# Design review: a minibinder for a CopG family ribbon-helix-helix protein

Target, a CopG family ribbon-helix-helix protein from Desulfolutivibrio: MNAYPALFERNEKGGFVVSFPDLPGCFTEGDTEVEAMTMAVDAMDGYLGLLRSNGEDVPVPSPLSGVAVPPGGFLALVPVPGNDPEPIPVRISVSINQKLLTDIDRRAKREGMTRSGFLAAGARQLLRQLQE

Starting binder, 66 residues: PVRVYMYDEENKIVFASRKTLERAVEVADSLMEAGAVVEAYVAEKGILKYIYYLDKNGKTVRIKLN

Structure prediction before any mutation:
Amino acid sequence: MNAYPALFERNEKGGFVVSFPDLPGCFTEGDTEVEAMTMAVDAMDGYLGLLRSNGEDVPVPSPLSGVAVPPGGFLALVPVPGNDPEPIPVRISVSINQKLLTDIDRRAKREGMTRSGFLAAGARQLLRQLQE
Amino acid sequence: PVRVYMYDEENKIVFASRKTLERAVEVADSLMEAGAVVEAYVAEKGILKYIYYLDKNGKTVRIKLN
């Protein structure tokens, strides 16, 4: 079972902001210590899932003793859940006919959507139709 | 929880999790406005609810899905 250190720091409202020294850019918060831990497990799970989906290496956890703690903060180990990952957006490269892509972009813009949002919505609709 | 998948201008991952959709949207709104990230995706229970990007003028565009 792997676990990553998380730094819990009080915010202005008396709750906690959580960050992970080994997972740069991963953060969450909670109103209580218990909620912050619950949210930390979820945030870590999502971040690690994204790394795996991108084909990126998962960082090796630092030991607690190797992590500096700022005043008023504390460290705790957050265990990696063994759950099915939530579906996450991933970046892909595709080849699409130029005239079709132009039509996609024009309609997406009219509807206030990105290219990726439009494509995802269309794919979901087609998948639903083919399942039924 | 509601997950916020974001990228900065160097394409580095910024990830946040919040207990409600409203709080997750606040994170994405705030980080896009501050210029800390240049795109964001807000997903609730695996369903994409919002997409954020910058238009050609650098203005944040937020798209609500479904």
């Amino acid at each position: 079972m792997n676990a990553y250190p998380a730094l819990f720091e009080r915010n202005e409202k008396g709750g906690f902001v959580v960050s992970f020294p080994d997972l740069p850019g991963c953060f969450t918060e909670g109103d209580t210590e218990v909620e912050a831990m619950t949210m930390a497990v979820d945030a870590m799970d999502g971040y690690l899932g994204l790394l795996r989906s991108n084909g990126e290496d998962v960082p090796v956890p630092s030991p607690l003793s190797g992590v500096a703690v700022p005043p008023g903060g504390f460290l705790a180990l957050v265990p990696v859940p063994g759950n099915d990952p939530e579906p996450i957006p991933v970046r892909i490269s595709v080849s699409i006919n130029q005239k079709l892509l132009t039509d996609i972009d024009r309609r997406a813009k009219r509807e206030g959507m990105t290219r990726s949002g439009f494509l995802a919505a269309g794919a979901r609709q087609l998948l639903r139709q083919l399942q039924e | 929880p509601v997950r916020v998948y974001m990228y900065d201008e160097e394409n580095k991952i910024v990830f946040a999790s919040r207990k409600t959709l409203e709080r997750a949207v606040e994170v994405a709104d705030s980080l896009m406005e501050a210029g800390a990230v240049v795109e964001a995706y807000v997903a609730e229970k695996g369903i994409l609810k919002y997409i954020y990007y910058l238009d050609k003028n650098g203005k944040t565009v937020r798209i609500k899905l479904n």

The site centers on a target strand, Phe27 to Glu29, and a helix that includes Glu35 to Asn54. The binder's second strand pairs with the target backbone at Gly25 and Phe27 and lays side chains against that helix. From the binder's first strand, Arg3 reaches the target's acidic Asp42, Asp45 and Glu86, while Tyr5 meets its nonpolar Leu50, Ile88 and Pro89.

All structures and binding effects described here are computed, and none has been measured.

## Round 1: F15A

Replacing Phe15 with alanine in the binder's second strand makes predicted binding much stronger, and this design becomes the running best. The phenyl ring lies against target Cys26, Ala43, Gly46 and Tyr47. Of these, alanine touches only Tyr47, but it keeps the backbone hydrogen bonds to target Gly25 and Phe27.

Meanwhile, binder Arg3 settles against target Asp42 and Asp45, and binder Tyr5 reaches target Gly46. The likely explanation is that the ring acts as a wedge, and a methyl group lets the binder's sheet sit closer to the helix.

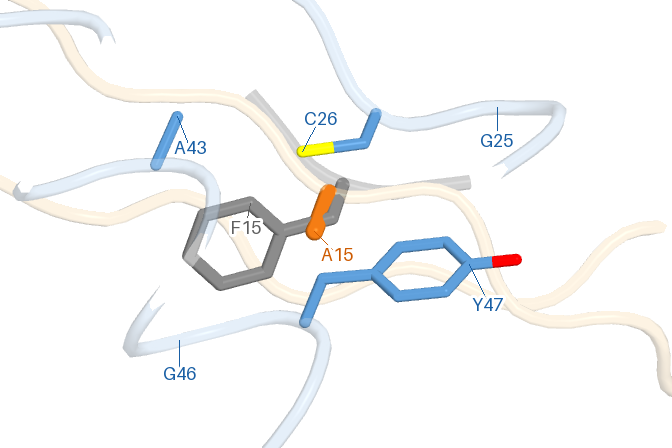
F15A, with the old side chain in gray, the new one in orange, and target Gly25, Cys26, Ala43, Gly46 and Tyr47 in blue. The close-ups each come from a single predicted structure, whose polar contacts are dashed; the discussion ignores those that don't recur across predictions.

## Round 2: I63T

With I63T, in the binder's fifth strand, the design ranks about level with the running best. Isoleucine grazes target Met113, whereas the smaller, more polar threonine rests against target Thr114. This seems to trade one peripheral contact for another, and Ile63 stays.

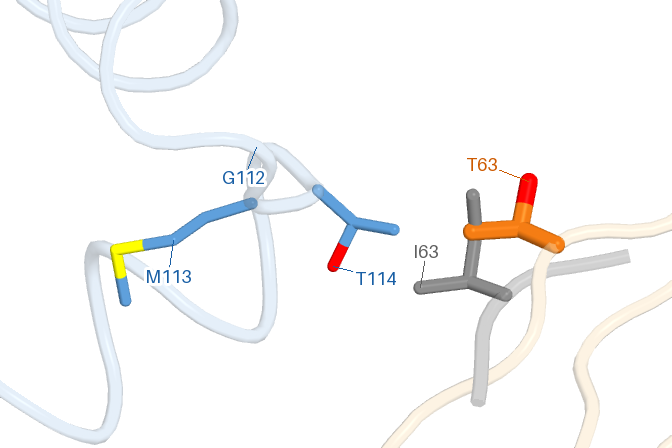
I63T beside target Gly112, Met113 and Thr114.

## Round 3: K45Q and I51F

Together, K45Q and I51F leave predicted binding essentially unchanged, and neither is kept. Binder loop residue 45 hydrogen-bonds to target Glu86 through its backbone, which glutamine supplies just as lysine does. Position 51, in the binder's fourth strand, has no lasting contact with the target as either isoleucine or phenylalanine.

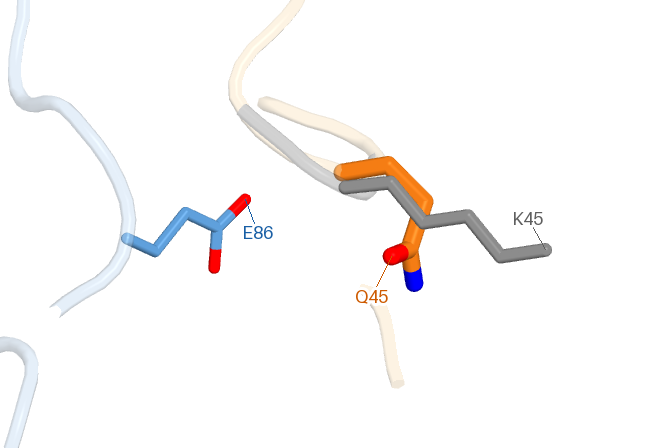
K45Q with target Glu86.

## Round 4: A15Y and L65Y

The design carrying A15Y and L65Y ranks far lower than the running best and is dropped. Binder Tyr15 keeps the strand pairing but puts a ring back against target Cys26, Ala43, Gly46 and Tyr47. The binder moves, and the contacts that its Arg3 and Tyr5 gain in round 1 disappear. Near the binder's C-terminus, Tyr65 loses leucine's faint contact with target Arg124. The pattern fits a wedge at position 15, although this round cannot separate the two mutations.

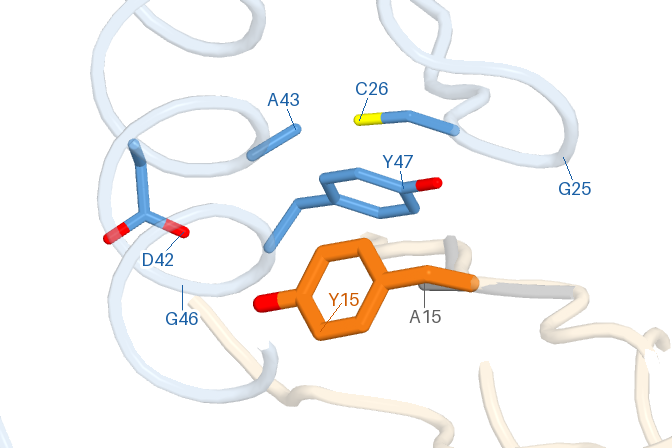
A15Y among target Gly25, Cys26, Asp42, Ala43, Gly46 and Tyr47, with the old binder laid onto the new pose.

## Round 5: L31Y

L31Y, in the binder's helix, makes predicted binding much weaker and is not kept. Both leucine and tyrosine contact target Phe27, but with tyrosine the binder sits differently. Its Arg3 loses the salt bridge to target Glu86, and its Tyr5 leaves target Ile88. Making room for a larger, rigid side chain beside Phe27 probably disturbs these other contacts.

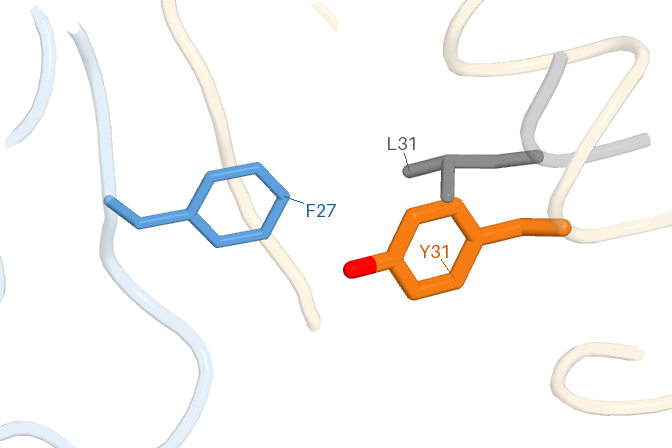
L31Y next to target Phe27.

## Round 6: L31F

Phenylalanine at the same position ranks lower than the running best, so Leu31 stays. Binder Phe31 still meets target Phe27, and binder Lys19 gains contact with target Glu35, so the contacts do not explain the drop. Taken with round 5, the result suggests that leucine fits here better than an aromatic ring, and that tyrosine's hydroxyl adds to the cost.

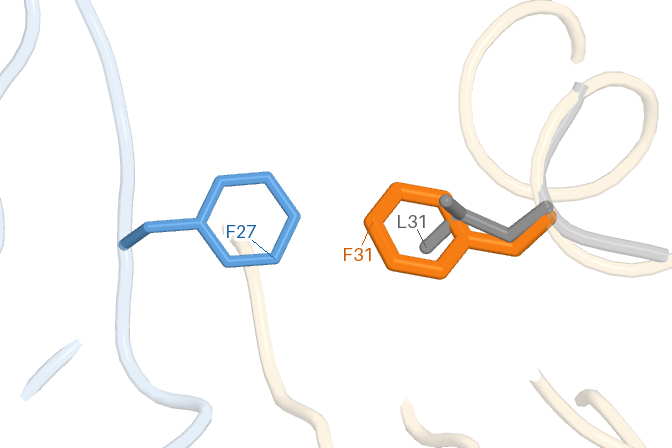
L31F and target Phe27, with the old binder superimposed on the new pose.

## Round 7: P1M and A16S

Combining P1M and A16S gives stronger predicted binding, and both enter the running best. At the binder's N-terminus, methionine keeps proline's contacts with target Met39 and Asp42 and extends to Thr38. In the pairing strand, Ser16 stays against target Phe27 and adds a hydrogen bond to its backbone, which alanine's methyl group cannot make. Binder Arg18 also gains a hydrogen bond to target Thr28. The longer nonpolar side chain, the new hydroxyl or both could account for the gain.

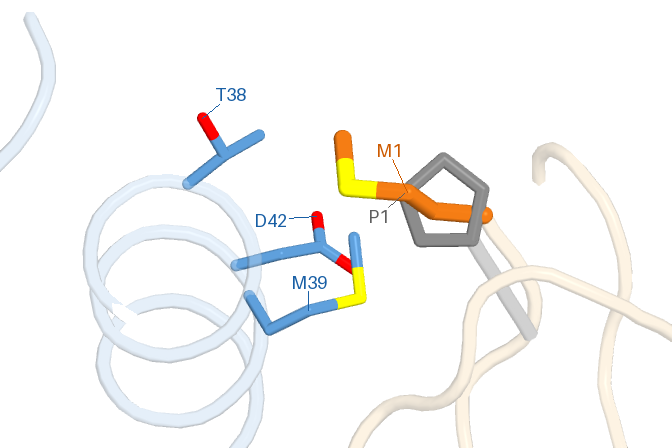
P1M with target Thr38, Met39 and Asp42.

## Round 8: M1P, V14N and I63V

M1P, V14N and I63V together make no appreciable difference to the ranking and are not carried forward. Proline gives up target Thr38, and Val63 loses isoleucine's contact with target Met113. Binder Asn14 lies against target Gly25, which valine only brushes, and binder Met6 picks up target Phe27. The result hints that Met1 is dispensable, though gains and losses may simply cancel.

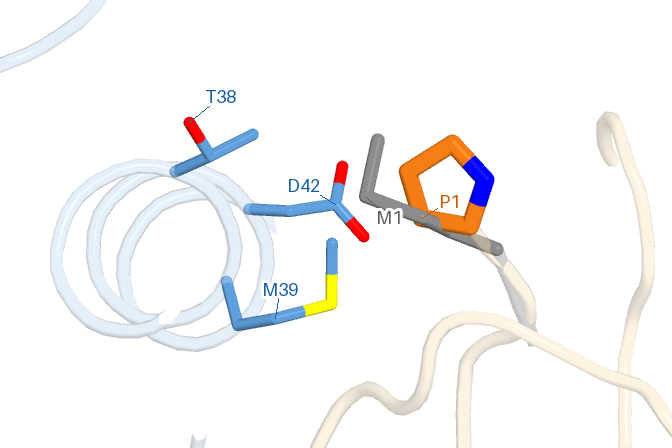
M1P beside target Thr38, Met39 and Asp42.

## Round 9: K19R

Predicted binding holds steady with K19R, in the loop after the binder's pairing strand, and Lys19 remains. Lysine forms salt bridges with target Asp31 and Glu35 and leans on Met39, while arginine only skims Glu35 and Met39. Those particular bridges therefore appear unnecessary, perhaps because arginine still offers a positive charge near this acidic patch.

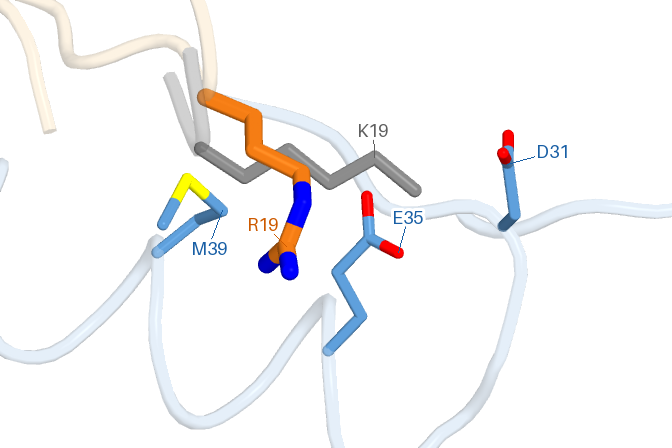
K19R near target Asp31, Glu35 and Met39.

## Round 10: N11Q

Lengthening binder Asn11 to glutamine, in the second strand, produces a design that ranks alongside the running best. Asparagine's hydrogen bond to target Arg91 is lost, and glutamine finds no regular partner. That bond seems to contribute little, as is common for polar contacts that water can replace. Asn11 is retained.

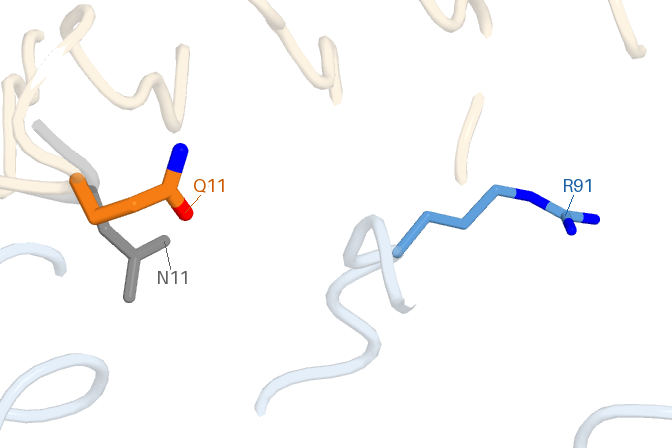
N11Q with target Arg91.

## Round 11: A15F

Restoring phenylalanine at binder position 15 weakens predicted binding, so alanine stays. The ring contacts target Ala43, Gly46 and Leu50 as well as Tyr47, yet the binder is displaced, and its Arg3 no longer lies snugly against target Asp42, Asp45 and Gly46. This single mutation supports the wedge interpretation: a residue can gain contacts of its own while costing the interface more elsewhere.

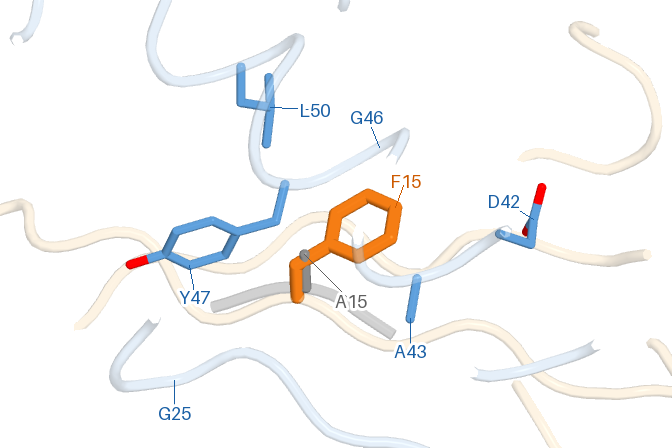
A15F among target Gly25, Asp42, Ala43, Gly46, Tyr47 and Leu50.

## Round 12: A15V and S16A

With A15V and S16A, the design ranks lower than the running best, and both are discarded. Valine preserves the strand pairing and adds contact with target Gly46. Ala16 cannot make serine's hydrogen bond to the backbone of target Phe27, and binder Arg18 lets go of target Thr28, undoing gains from round 7. The cost may come from the missing hydroxyl, the branched side chain at position 15, or both.

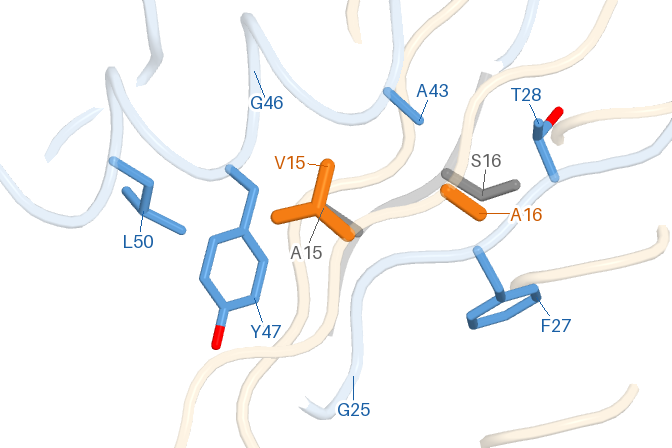
A15V and S16A with target Gly25, Phe27, Thr28, Ala43, Gly46, Tyr47 and Leu50.

## Round 13: R3Q, A15E and K19L

When R3Q, A15E and K19L are made together, predicted binding is far weaker, and the running best stands. The variant cannot be placed reliably on the target, so only the old contacts offer clues. Glutamine removes the charge that pairs with target Asp42, Asp45 and Glu86, and leucine removes the one facing target Asp31 and Glu35. Glutamate brings a negative charge into the tight, largely nonpolar space by target Tyr47. Each is plausibly harmful, but their shares are unknown.

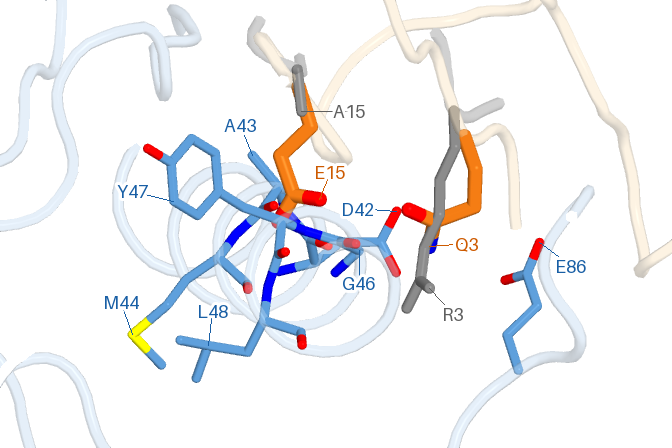
R3Q and A15E near target Asp42, Ala43, Gly46, Tyr47 and Glu86, with the variant laid onto the earlier design's pose.

## Round 14: Y5M and S17H

The pair Y5M and S17H ranks far lower and is set aside. Its position on the target is too uncertain to read new contacts from. In the running best, binder Tyr5 spans target Gly46, Leu50, Ile88 and Pro89, while binder Ser17 sits against target Ala43 and hydrogen-bonds to Asp42. Methionine may cover the nonpolar patch less well than a flat ring, and histidine may be too bulky beside the helix. Neither effect is isolated here.

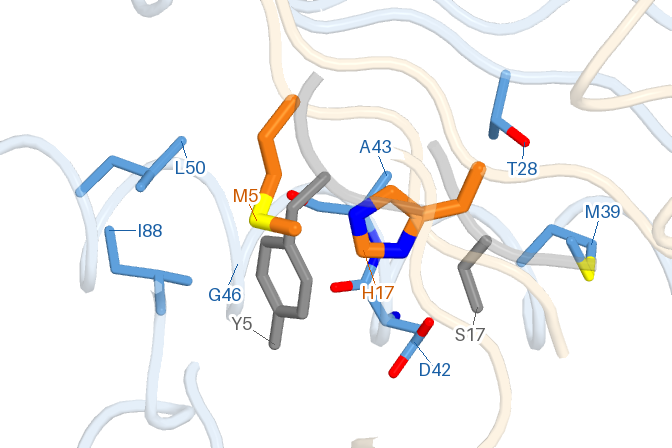
S17H and Y5M with target Thr28, Met39, Asp42, Ala43, Gly46, Leu50 and Ile88.

## Round 15: K19I

On its own, K19I sharply weakens predicted binding, so lysine is kept. Isoleucine holds none of lysine's contacts with target Asp31, Glu35 and Met39. The binder also changes position, breaking the salt bridge from its Arg3 to target Glu86 and the hydrogen bond from its Tyr7 to target Asn54. Since arginine is tolerated here, the position seems to call for a long, positively charged side chain.

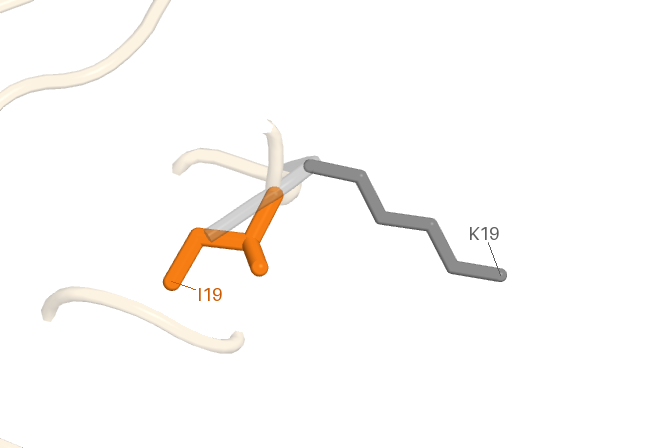
K19I, with the old binder laid onto the new pose and no target residue near enough to be drawn.

## Round 16: E39Y

Changing Glu39 to tyrosine in the binder's third strand sends the design far lower in the ranking, and the mutation is dropped. Glutamate forms a salt bridge with target Arg91, whereas the neutral tyrosine has no stable target partner. In the altered pose, binder Arg23 pairs with target Glu29, but binder Arg3 loses target Glu86. The bridge to Arg91 may help hold the binder against the target loop that also carries Glu86.

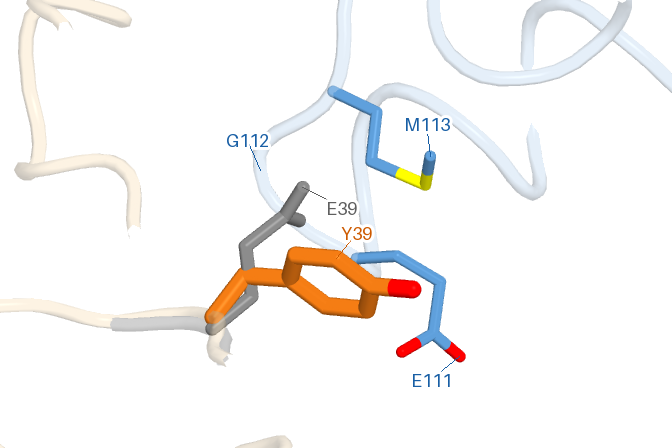
E39Y near target Glu111, Gly112 and Met113, with the old binder superimposed on the new pose.

## Round 17: N11R, S17N and I51A

N11R, S17N and I51A together strengthen predicted binding, and all three join the running best. Binder Asn17 keeps a hydrogen bond to target Asp42, reaches Thr28 with its side chain where serine uses its backbone, and adds a bond to the backbone of target Met39. Binder Arg11 gives up the bond to target Arg91, and Ala51 loses a marginal contact with target Thr114.

Elsewhere, binder Lys19 draws against target Glu35, while binder Arg18 and Val27 part from target Thr28 and Phe27, respectively. An amide linking the target's strand and helix is a plausible source of the gain, but no variant tests it alone.

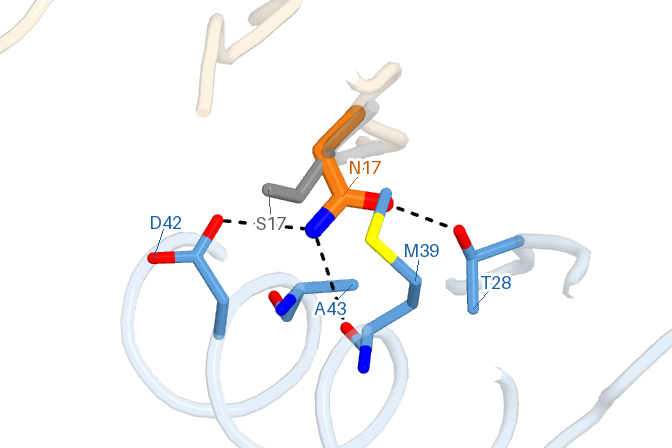
S17N with target Thr28, Met39, Asp42 and Ala43.

## The final design

The best design overall is the one from round 17: MVRVYMYDEERKIVASNRKTLERAVEVADSLMEAGAVVEAYVAEKGILKYAYYLDKNGKTVRIKLN

It carries P1M, N11R, F15A, A16S, S17N and I51A. It ranks far higher than the starting binder, and its interface is predicted with confidence.

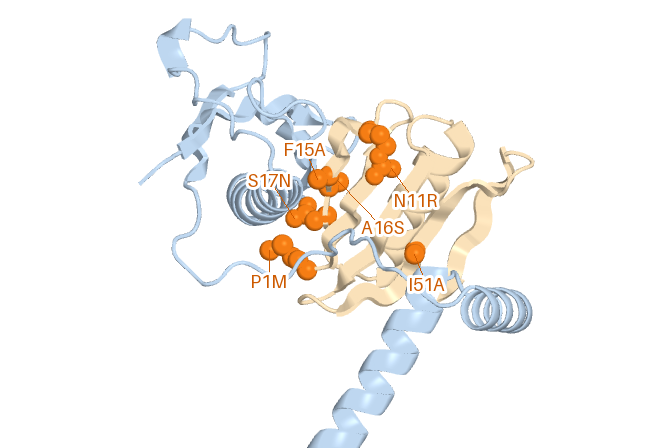
The whole final complex, with the target in pale blue, the binder in pale orange, and side chains that differ from the start as orange spheres.

## What this target wants from a binder

The predictions favor a binder strand paired with target Gly25 and Phe27, with a very small side chain at binder position 15. Alanine there is the clearest single gain. Beside it, they favor compact hydrogen-bonding residues, Ser16 and Asn17, although each arrives with other mutations.

Around that strand, the higher-ranking designs match the target's charges. Binder Arg3 faces target Asp42, Asp45 and Glu86, lysine or arginine at binder position 19 lies near target Glu35, and binder Glu39 pairs with target Arg91. Nonpolar cover comes from binder Leu31 on target Phe27, binder Tyr5 on target Leu50, Ile88 and Pro89, and binder Ile13 on target Tyr47, Leu50 and Leu51. Single mutations support the choices at positions 19, 31 and 39, while Arg3 and Tyr5 change only in combinations and Ile13 is untested.

The substitutions tried at binder positions 11, 14, 45, 51 and 63 appear to be tolerated. The predictions argue against aromatic rings at positions 15 and 31, and against trading the charges at 19 and 39 for hydrophobic or aromatic side chains. Several of these mutations also loosen binder Arg3, so a new contact is best judged by what happens across the whole modelled interface.